Scientist: The target is a conserved domain protein from Bacillota, possibly just one domain of it: MENIIGISEAARLIGIAEQPLRCMLKSNKCTFGVAYKREGSTRHIYRIDKNALDRCLKGEQNLFKN

The starting binder is an antibody Fv: VH: EVQLVESGGGLVQPGGSLKLSCAASGFYFRFFYVHWVRQASGKGLEWVGRIKTKFDNYATAYAASMRGRLTISRDDSKNTAFLQMNSLKSDDTAMYYCVITIEPAPAQWGQGTLVTVSS VL: DIVMTQSPLSLSVTPGEPASISCRSSQSLVDSDGHTYLEWYLQKPGQSPQPLIYLASYRESGVPDRFSGSGSGTDFTLKIIRVEAEDAGTYYCMQNLQDPLTFGQGTRLEIK

Structure prediction before any mutation:
Amino acid sequence: MENIIGISEAARLIGIAEQPLRCMLKSNKCTFGVAYKREGSTRHIYRIDKNALDRCLKGEQNLFKN
Amino acid sequence: EVQLVESGGGLVQPGGSLKLSCAASGFYFRFFYVHWVRQASGKGLEWVGRIKTKFDNYATAYAASMRGRLTISRDDSKNTAFLQMNSLKSDDTAMYYCVITIEPAPAQWGQGTLVTVSS
Amino acid sequence: DIVMTQSPLSLSVTPGEPASISCRSSQSLVDSDGHTYLEWYLQKPGQSPQPLIYLASYRESGVPDRFSGSGSGTDFTLKIIRVEAEDAGTYYCMQNLQDPLTFGQGTRLEIK
């Protein structure tokens, strides 16, 4: 079962502030989450896969795509 | 809480060697590039080199001005990076800072360790 | 190497008045990810540089909102709306687009 977490928890797990993490996700370079806008919205939605992030935190996977 | 603590500075004679350490805590050190930046008293900031991550094969780069006198390494299991300096000259006297980066987050700086090269 | 040029190199400001510091890079600091890799720092005597602004315009956590950064490409500005005594020190811009990291020469801000 996929486990989705928010920005606040993910930022704490990585050890960075929330705004840099939002910027990181908006760059579309992360292996552990995405940022997107719903049609008609100016605000981003962030979805972070806890299982993917945990693999990164264990050193099994890079935070960033090749 | 992110912390970076440099150590290993001190007084050394010209031609000598020193190994500086940067101990990290409060974050996943293995994902960050580690840079060394120095500042002579009353002068500006000068980058001396950096080491990338495991996923970049720990690739290093050095300032041309340091001419093969430096080696940067890291031990991710100990959350520590190192700057080995050899053939030190008096104009290497400076405060040495450990600086970590992870795109696109802002760089984070330690408090520095002073290296004095004098006879 | 990307050359960073600051102006002015020295600035004396009455408390409560605005201050503006310019930084110019020898090439664009915009990366393929759309971000502009320009940072601003304040260094007080005897201290390490403390971060103020990253990605040209984002304030670092804990930095007062009287500080703002602007610019894109090669021309950047740090503004302080109303200078306070604690703002005294040397301001540096830095590019974090490519190795080597390079810095402006610094702008010393004095409070009259």
């Amino acid at each position: 079962m996929e486990n989705i977490i928010g920005i606040s928890e993910a930022a704490r797990l990585i050890g960075i502030a929330e705004q840099p993490l939002r910027c990181m996700l908006k760059s579309n370079k992360c292996t552990f989450g995405v940022a997107y806008k719903r049609e008609g919205s100016t605000r981003h939605i962030y979805r972070i896969d806890k299982n993917a992030l945990d693999r990164c935190l264990k050193g099994e996977q890079n935070l960033f795509k090749n | 809480e992110v912390q970076l603590v440099e150590s290993g500075g001190g007084l050394v004679q010209p031609g000598g060697s020193l190994k500086l350490s940067c101990a990290a805590s409060g974050f996943y050190f293995r994902f960050f590039y580690v840079h060394w930046v120095r500042q002579a008293s009353g002068k500006g900031l000068e980058w001396v080199g950096r080491i990338k991550t495991k996923f970049d094969n720990y690739a290093t780069a050095y300032a041309a001005s340091m001419r093969g006198r430096l080696t940067i390494s890291r031990d991710d299991s100990k959350n520590t990076a190192f700057l080995q300096m050899n053939s030190l000259k008096s104009d290497d006297t400076a405060m040495y800072y450990c600086v970590i980066t992870i795109e696109p987050a802002p760089a984070q700086w330690g408090q520095g360790t002073l290296v004095t090269v004098s006879s | 190497d990307i050359v960073m040029t600051q102006s002015p190199l020295s600035l004396s400001v009455t408390p409560g008045e605005p201050a503006s510091i310019s930084c110019r890079s020898s090439q664009s600091l915009v990366d393929s990810d759309g971000h502009t890799y320009l940072e601003w720092y304040l260094q007080k005597p005897g201290q390490s540089p403390q971060p103020l602004i990253y990605l040209a315009s984002y304030r670092e956590s804990g930095v007062p909102d009287r500080f703002s950064g602007s610019g894109s490409g090669t021309d950047f500005t740090l503004k302080i709306i109303r200078v306070e005594a604690e703002d005294a020190g040397t301001y540096y811009c830095m590019q974090n687009l490519q190795d080597p990291l390079t810095f402006g020469q610094g702008t010393r801000l004095e409070i009259k």

Where do they meet?

Colleague: The structures and outcomes here are all computed, and none is measured. Numbering is sequential along each chain, with H: for heavy, L: for light and no prefix for the target. CDR-H1 and CDR-H2 cover the helix end at C56 and L57 and the loop that follows. CDR-H3 and the light chain gather around a helix bearing Q19, P20, C23, M24 and S27, with K29 just beyond.

Scientist: Call the best design so far the parent. What does K to P at position H:54 do?

Colleague: It is predicted to be harmless. This CDR-H2 lysine only grazes G59, and proline makes no lasting contact, so there seems little to lose. The parent stays.

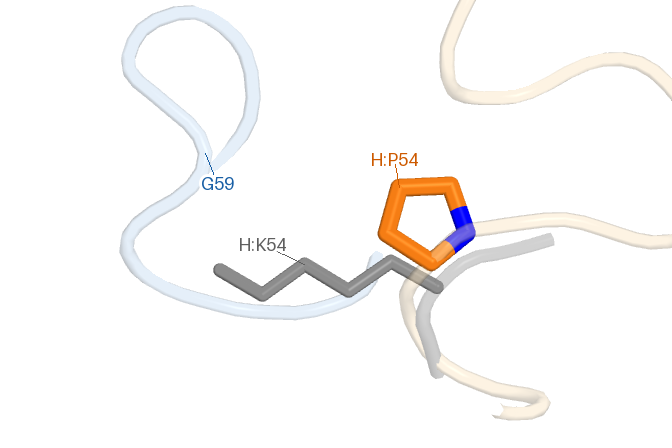
K to P at H:54 near G59, with the old side chain gray, the new one orange and target residues blue. Only one of the repeated predictions is pictured each time, with dashes for its possible hydrogen bonds; the text follows the consensus of the predictions, so the two can differ.

Scientist: And R to E at position H:30?

Colleague: Computed binding goes down sharply. The CDR-H1 arginine hydrogen-bonds to the L57 backbone, whereas the mutant cannot be placed reliably. A negative charge may be unwelcome near the carbonyl oxygens at a helix end.

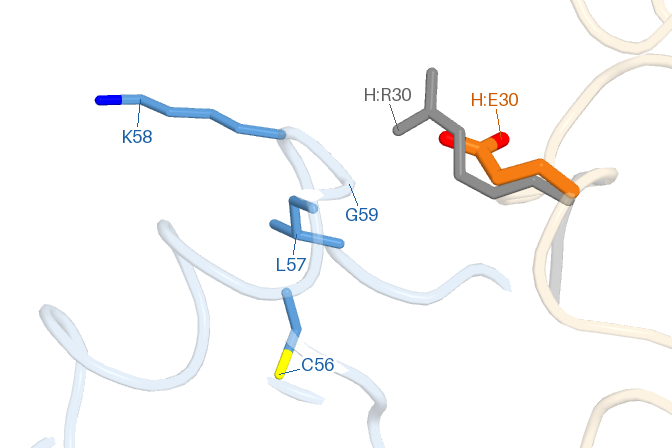
R to E at H:30, overlaid on the parent's pose, with C56, L57, K58 and G59.

Scientist: What about L to N at position L:55?

Colleague: That ranks worse. The CDR-L2 leucine rests against C23, and with asparagine the pose becomes uncertain. A polar amide is probably a poor partner for this nonpolar spot.

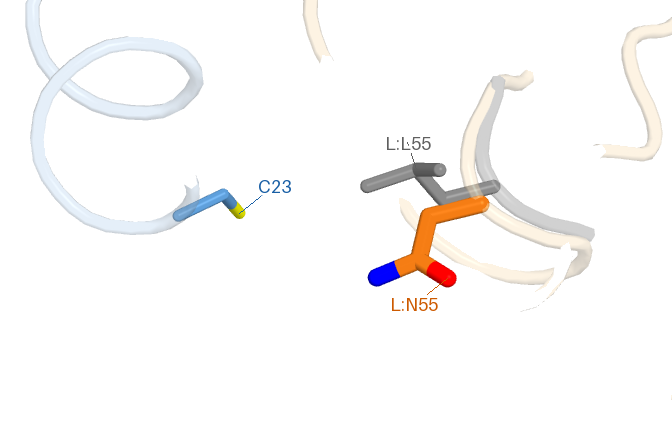
L to N at L:55, beside C23.

Scientist: Suppose we combine F to Y at position H:32 with P to M at position H:104.

Colleague: The pair is predicted to bind better and becomes the parent. In CDR-H3, methionine keeps proline's contacts with C23 and M24 and extends to S27 and K29. In CDR-H1, phenylalanine lies against I16, while tyrosine only brushes G15 and I16. Neighbors shift too, with H:E103 gaining M24 and F64 as H:I102 loses M24. Methionine's reach is a plausible cause, but this mutant cannot separate the substitutions.

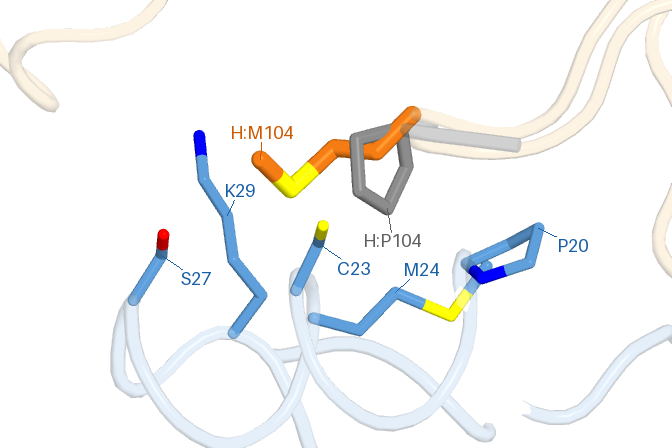
P to M at H:104, with P20, C23, M24, S27 and K29.

Scientist: How does F to N at position H:55 fare?

Colleague: It is predicted to be harmful. The CDR-H2 ring lies across Q61 and N62, but asparagine scarcely reaches N62. Even polar residues offer surface for a broad ring to cover, which the smaller amide apparently cannot match.

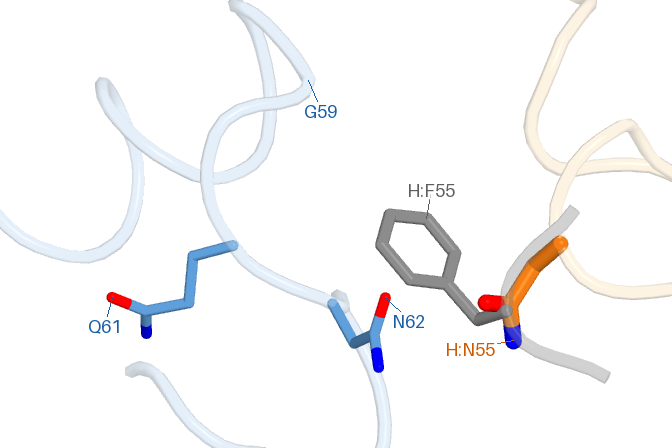
F to N at H:55, near G59, Q61 and N62.

Scientist: And Y to K at position L:54?

Colleague: The mutant ranks far worse. This framework tyrosine sits against P20, which lysine only skims, and L:L55 and L:Y58 lose contacts too. Aromatic rings pair well with proline rings, so a flexible, charged chain is probably a poor replacement.

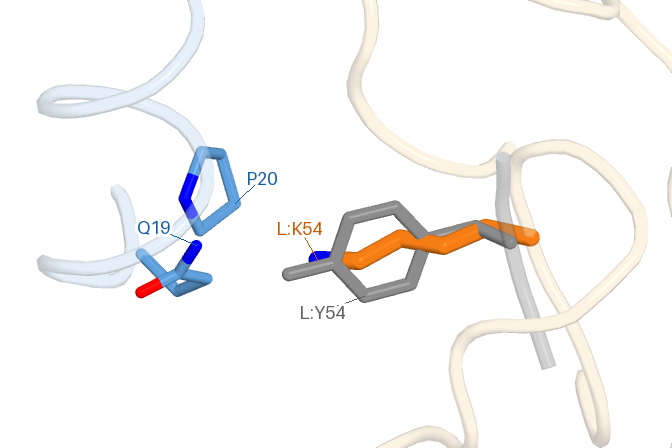
Y to K at L:54, beside Q19 and P20.

Scientist: What happens with H to P at position L:35?

Colleague: Computed binding is about unchanged, and the parent stays. The CDR-L1 histidine hydrogen-bonds to S27, which proline merely brushes. A new salt bridge between L:D31 and K29 may offset the loss.

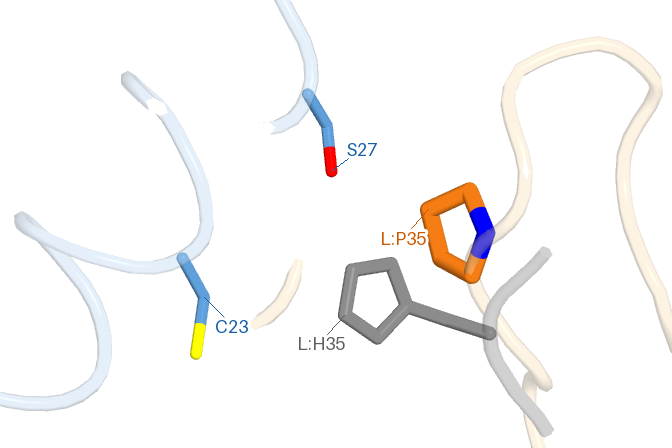
H to P at L:35, with C23 and S27.

Scientist: And M to S at position H:104?

Colleague: It is predicted to bind worse. Methionine spans C23, M24, S27 and K29, while serine makes only glancing contact with M24 and K29. This single substitution suggests that a long, nonpolar side chain matters here.

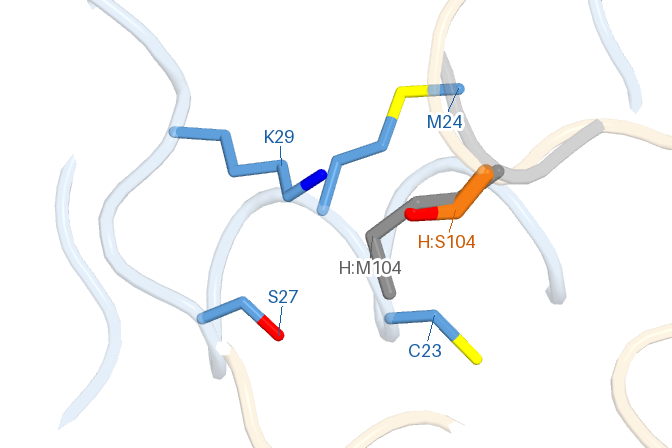
M to S at H:104, with C23, M24, S27 and K29.

Scientist: What does Y to W at position L:58 give?

Colleague: Computed binding goes down. The CDR-L2 tyrosine covers Q19 and C23. Tryptophan keeps only Q19, and L:L55 also loses C23, so the bulkier ring may disturb their shared fit.

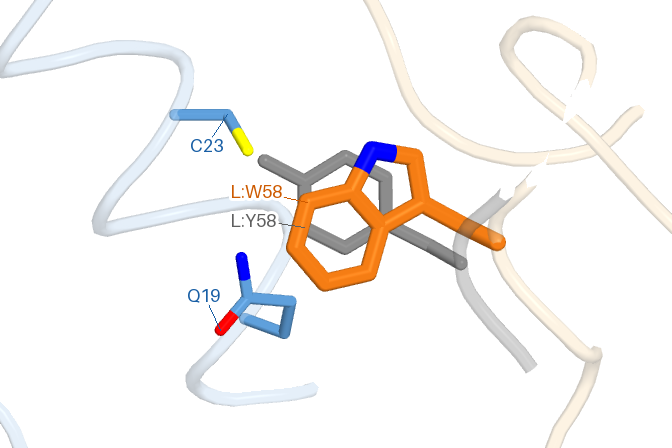
Y to W at L:58, beside Q19 and C23.

Scientist: How about Y to D at position L:54?

Colleague: That is predicted to be very harmful. Aspartate gives up tyrosine's contact with P20 and finds no stable partner, while L:Y58 loses C23. Since both charges do badly, the missing ring is the likely common cause.

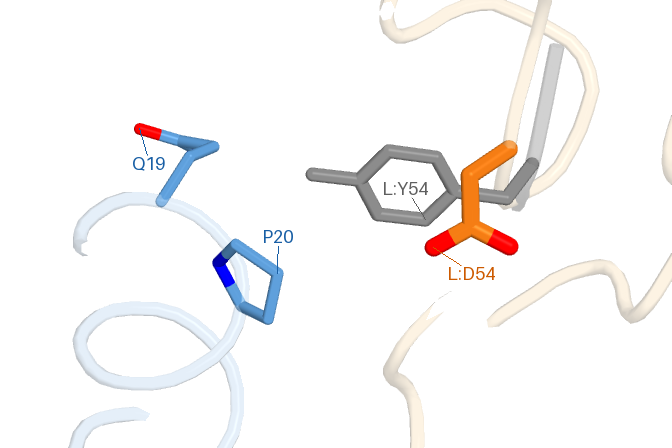
Y to D at L:54, beside Q19 and P20.

Scientist: And H to N at position L:35?

Colleague: Computed binding goes up, and the parent now carries this asparagine. Both residues hydrogen-bond to S27, so the contacts do not explain the gain.

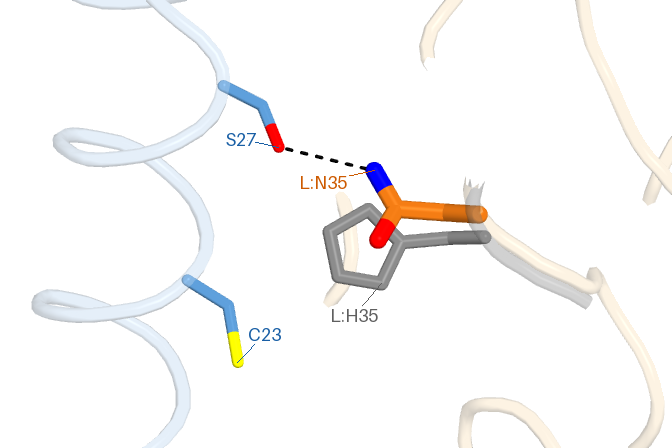
H to N at L:35, with C23 and S27.

Scientist: What about Y to F at position H:28?

Colleague: It ranks worse. Either ring at this CDR-H1 position leans on I14 and L57. The hydroxyl seems to matter, though no contact shows why.

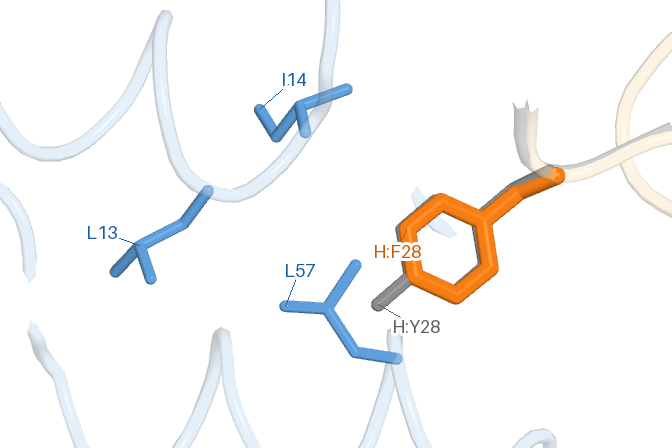
Y to F at H:28, near L13, I14 and L57.

Scientist: How does R to K at position H:30 compare?

Colleague: It ranks about level, so arginine stays. Lysine preserves both the positive charge and the hydrogen bond to the L57 backbone, which probably makes them interchangeable.

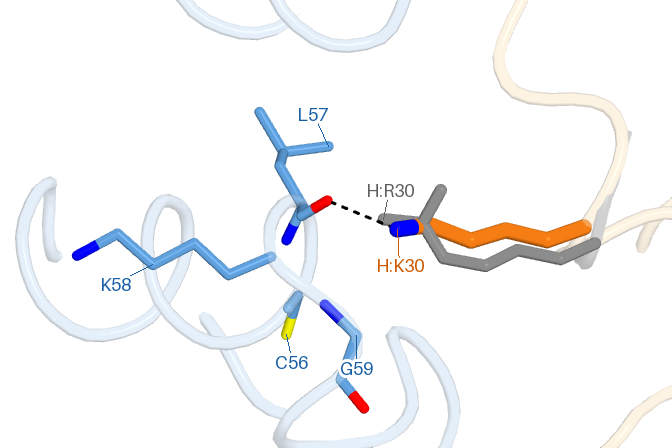
R to K at H:30, with C56, L57, K58 and G59.

Scientist: And F to W at position H:31?

Colleague: The mutant is predicted to bind far worse. Tryptophan retains this CDR-H1 phenylalanine's contacts with C56, N62 and L63, and even adds a hydrogen bond to the C56 backbone. The contacts leave the drop unexplained, although the larger ring might strain the fit.

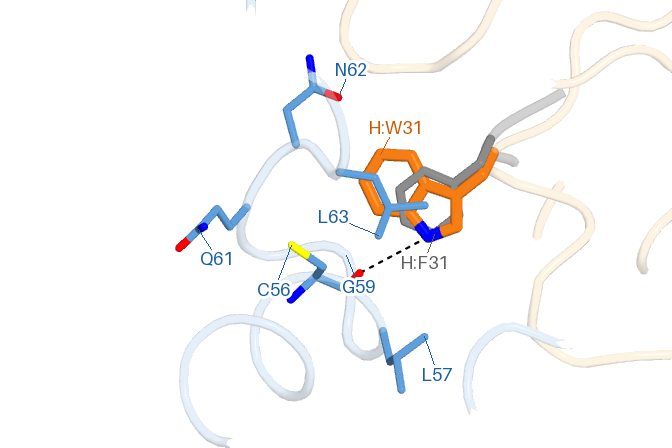
F to W at H:31, with C56, L57, N62 and L63.

Scientist: What follows from N to K at position L:35?

Colleague: Computed binding goes down. Asparagine's hydrogen bond to S27 gives way to a faint touch. Lysine may be too long for this spot, but the lost bond is probably not the whole story, since proline matches histidine without it.

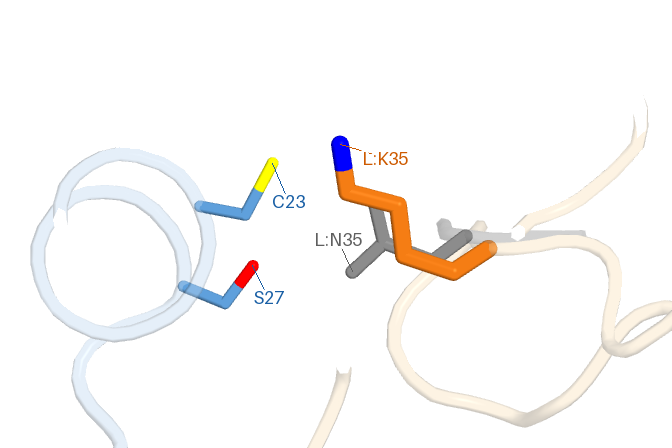
N to K at L:35, with C23 and S27.

Scientist: And F to E at position H:55?

Colleague: It ranks far worse. The ring's coverage of Q61 and N62 shrinks to a light touch on N62, and new CDR-H1 contacts evidently do not compensate. As with asparagine, losing the ring probably hurts, and burying a charge may add to the cost.

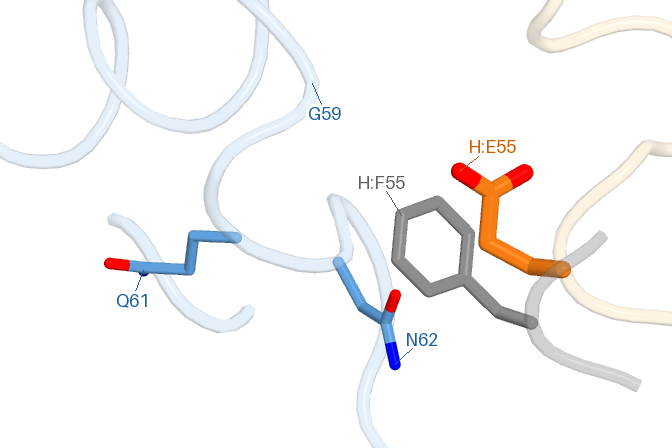
F to E at H:55, near G59, Q61 and N62.

Scientist: What does R to F at position H:30 do?

Colleague: It is predicted to be helpful and joins the parent. Phenylalanine trades the backbone hydrogen bond for packing against L57 and G59. Meanwhile H:F31 regains L57, and H:K54 settles against G59 and hydrogen-bonds to its backbone. The position apparently needs no positive charge, and a ring may seat its neighbors more snugly.

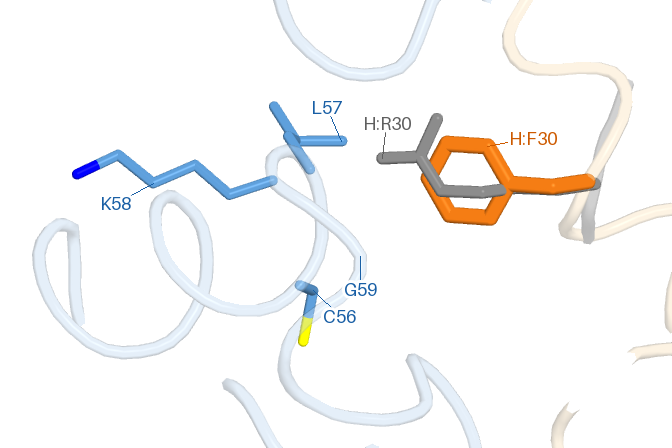
R to F at H:30, with C56, L57, K58 and G59.

Scientist: And F to D at position H:31?

Colleague: Computed binding goes down steeply. Phenylalanine nestles among C56, L57, N62 and L63, while the aspartate mutant has no dependable pose. This largely nonpolar patch probably suits a small, charged group poorly.

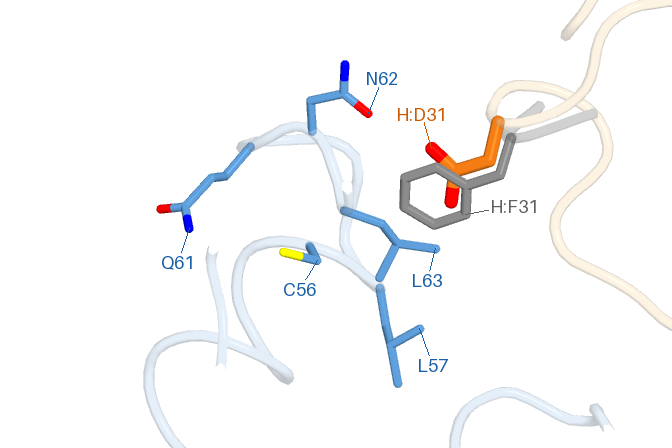
F to D at H:31, overlaid on the parent's pose, with C56, L57, Q61, N62 and L63.

Scientist: Which design ranks best overall?

Colleague: The one carrying H:F30, H:Y32, H:M104 and L:N35: VH: EVQLVESGGGLVQPGGSLKLSCAASGFYFFFYYVHWVRQASGKGLEWVGRIKTKFDNYATAYAASMRGRLTISRDDSKNTAFLQMNSLKSDDTAMYYCVITIEMAPAQWGQGTLVTVSS VL: DIVMTQSPLSLSVTPGEPASISCRSSQSLVDSDGNTYLEWYLQKPGQSPQPLIYLASYRESGVPDRFSGSGSGTDFTLKIIRVEAEDAGTYYCMQNLQDPLTFGQGTRLEIK

It is predicted to bind far better than the start, with a confidently modelled interface.

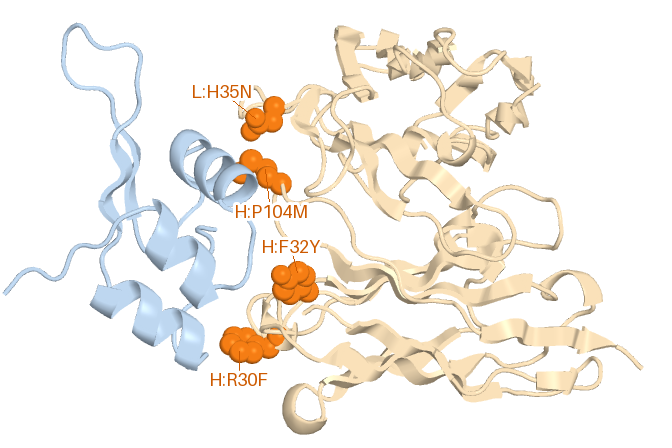
The final complex, with the target pale blue, the binder pale orange and side chains that differ from the start as orange spheres.

Scientist: So what does this target want from a binder?

Colleague: The predictions favor well-fitted aromatic rings around L57 and the following loop: tyrosine at H:28 and phenylalanine at H:30, H:31 and H:55. On the other helix, they favor tyrosine at L:54 against P20, leucine at L:55 and tyrosine at L:58 around C23, and a long, nonpolar methionine at H:104. At the polar edge, they prefer a compact amide at L:35 for S27, alongside L:D33 and H:E103, which form modelled salt bridges with K29.

They disfavor acids at H:30, H:31 and H:55, either charge at L:54, lysine at L:35, and small polar residues at H:55, H:104 and L:55. They also argue against removing the H:28 hydroxyl or enlarging H:31 or L:58 to tryptophan, so the particular ring appears to matter more than sheer bulk.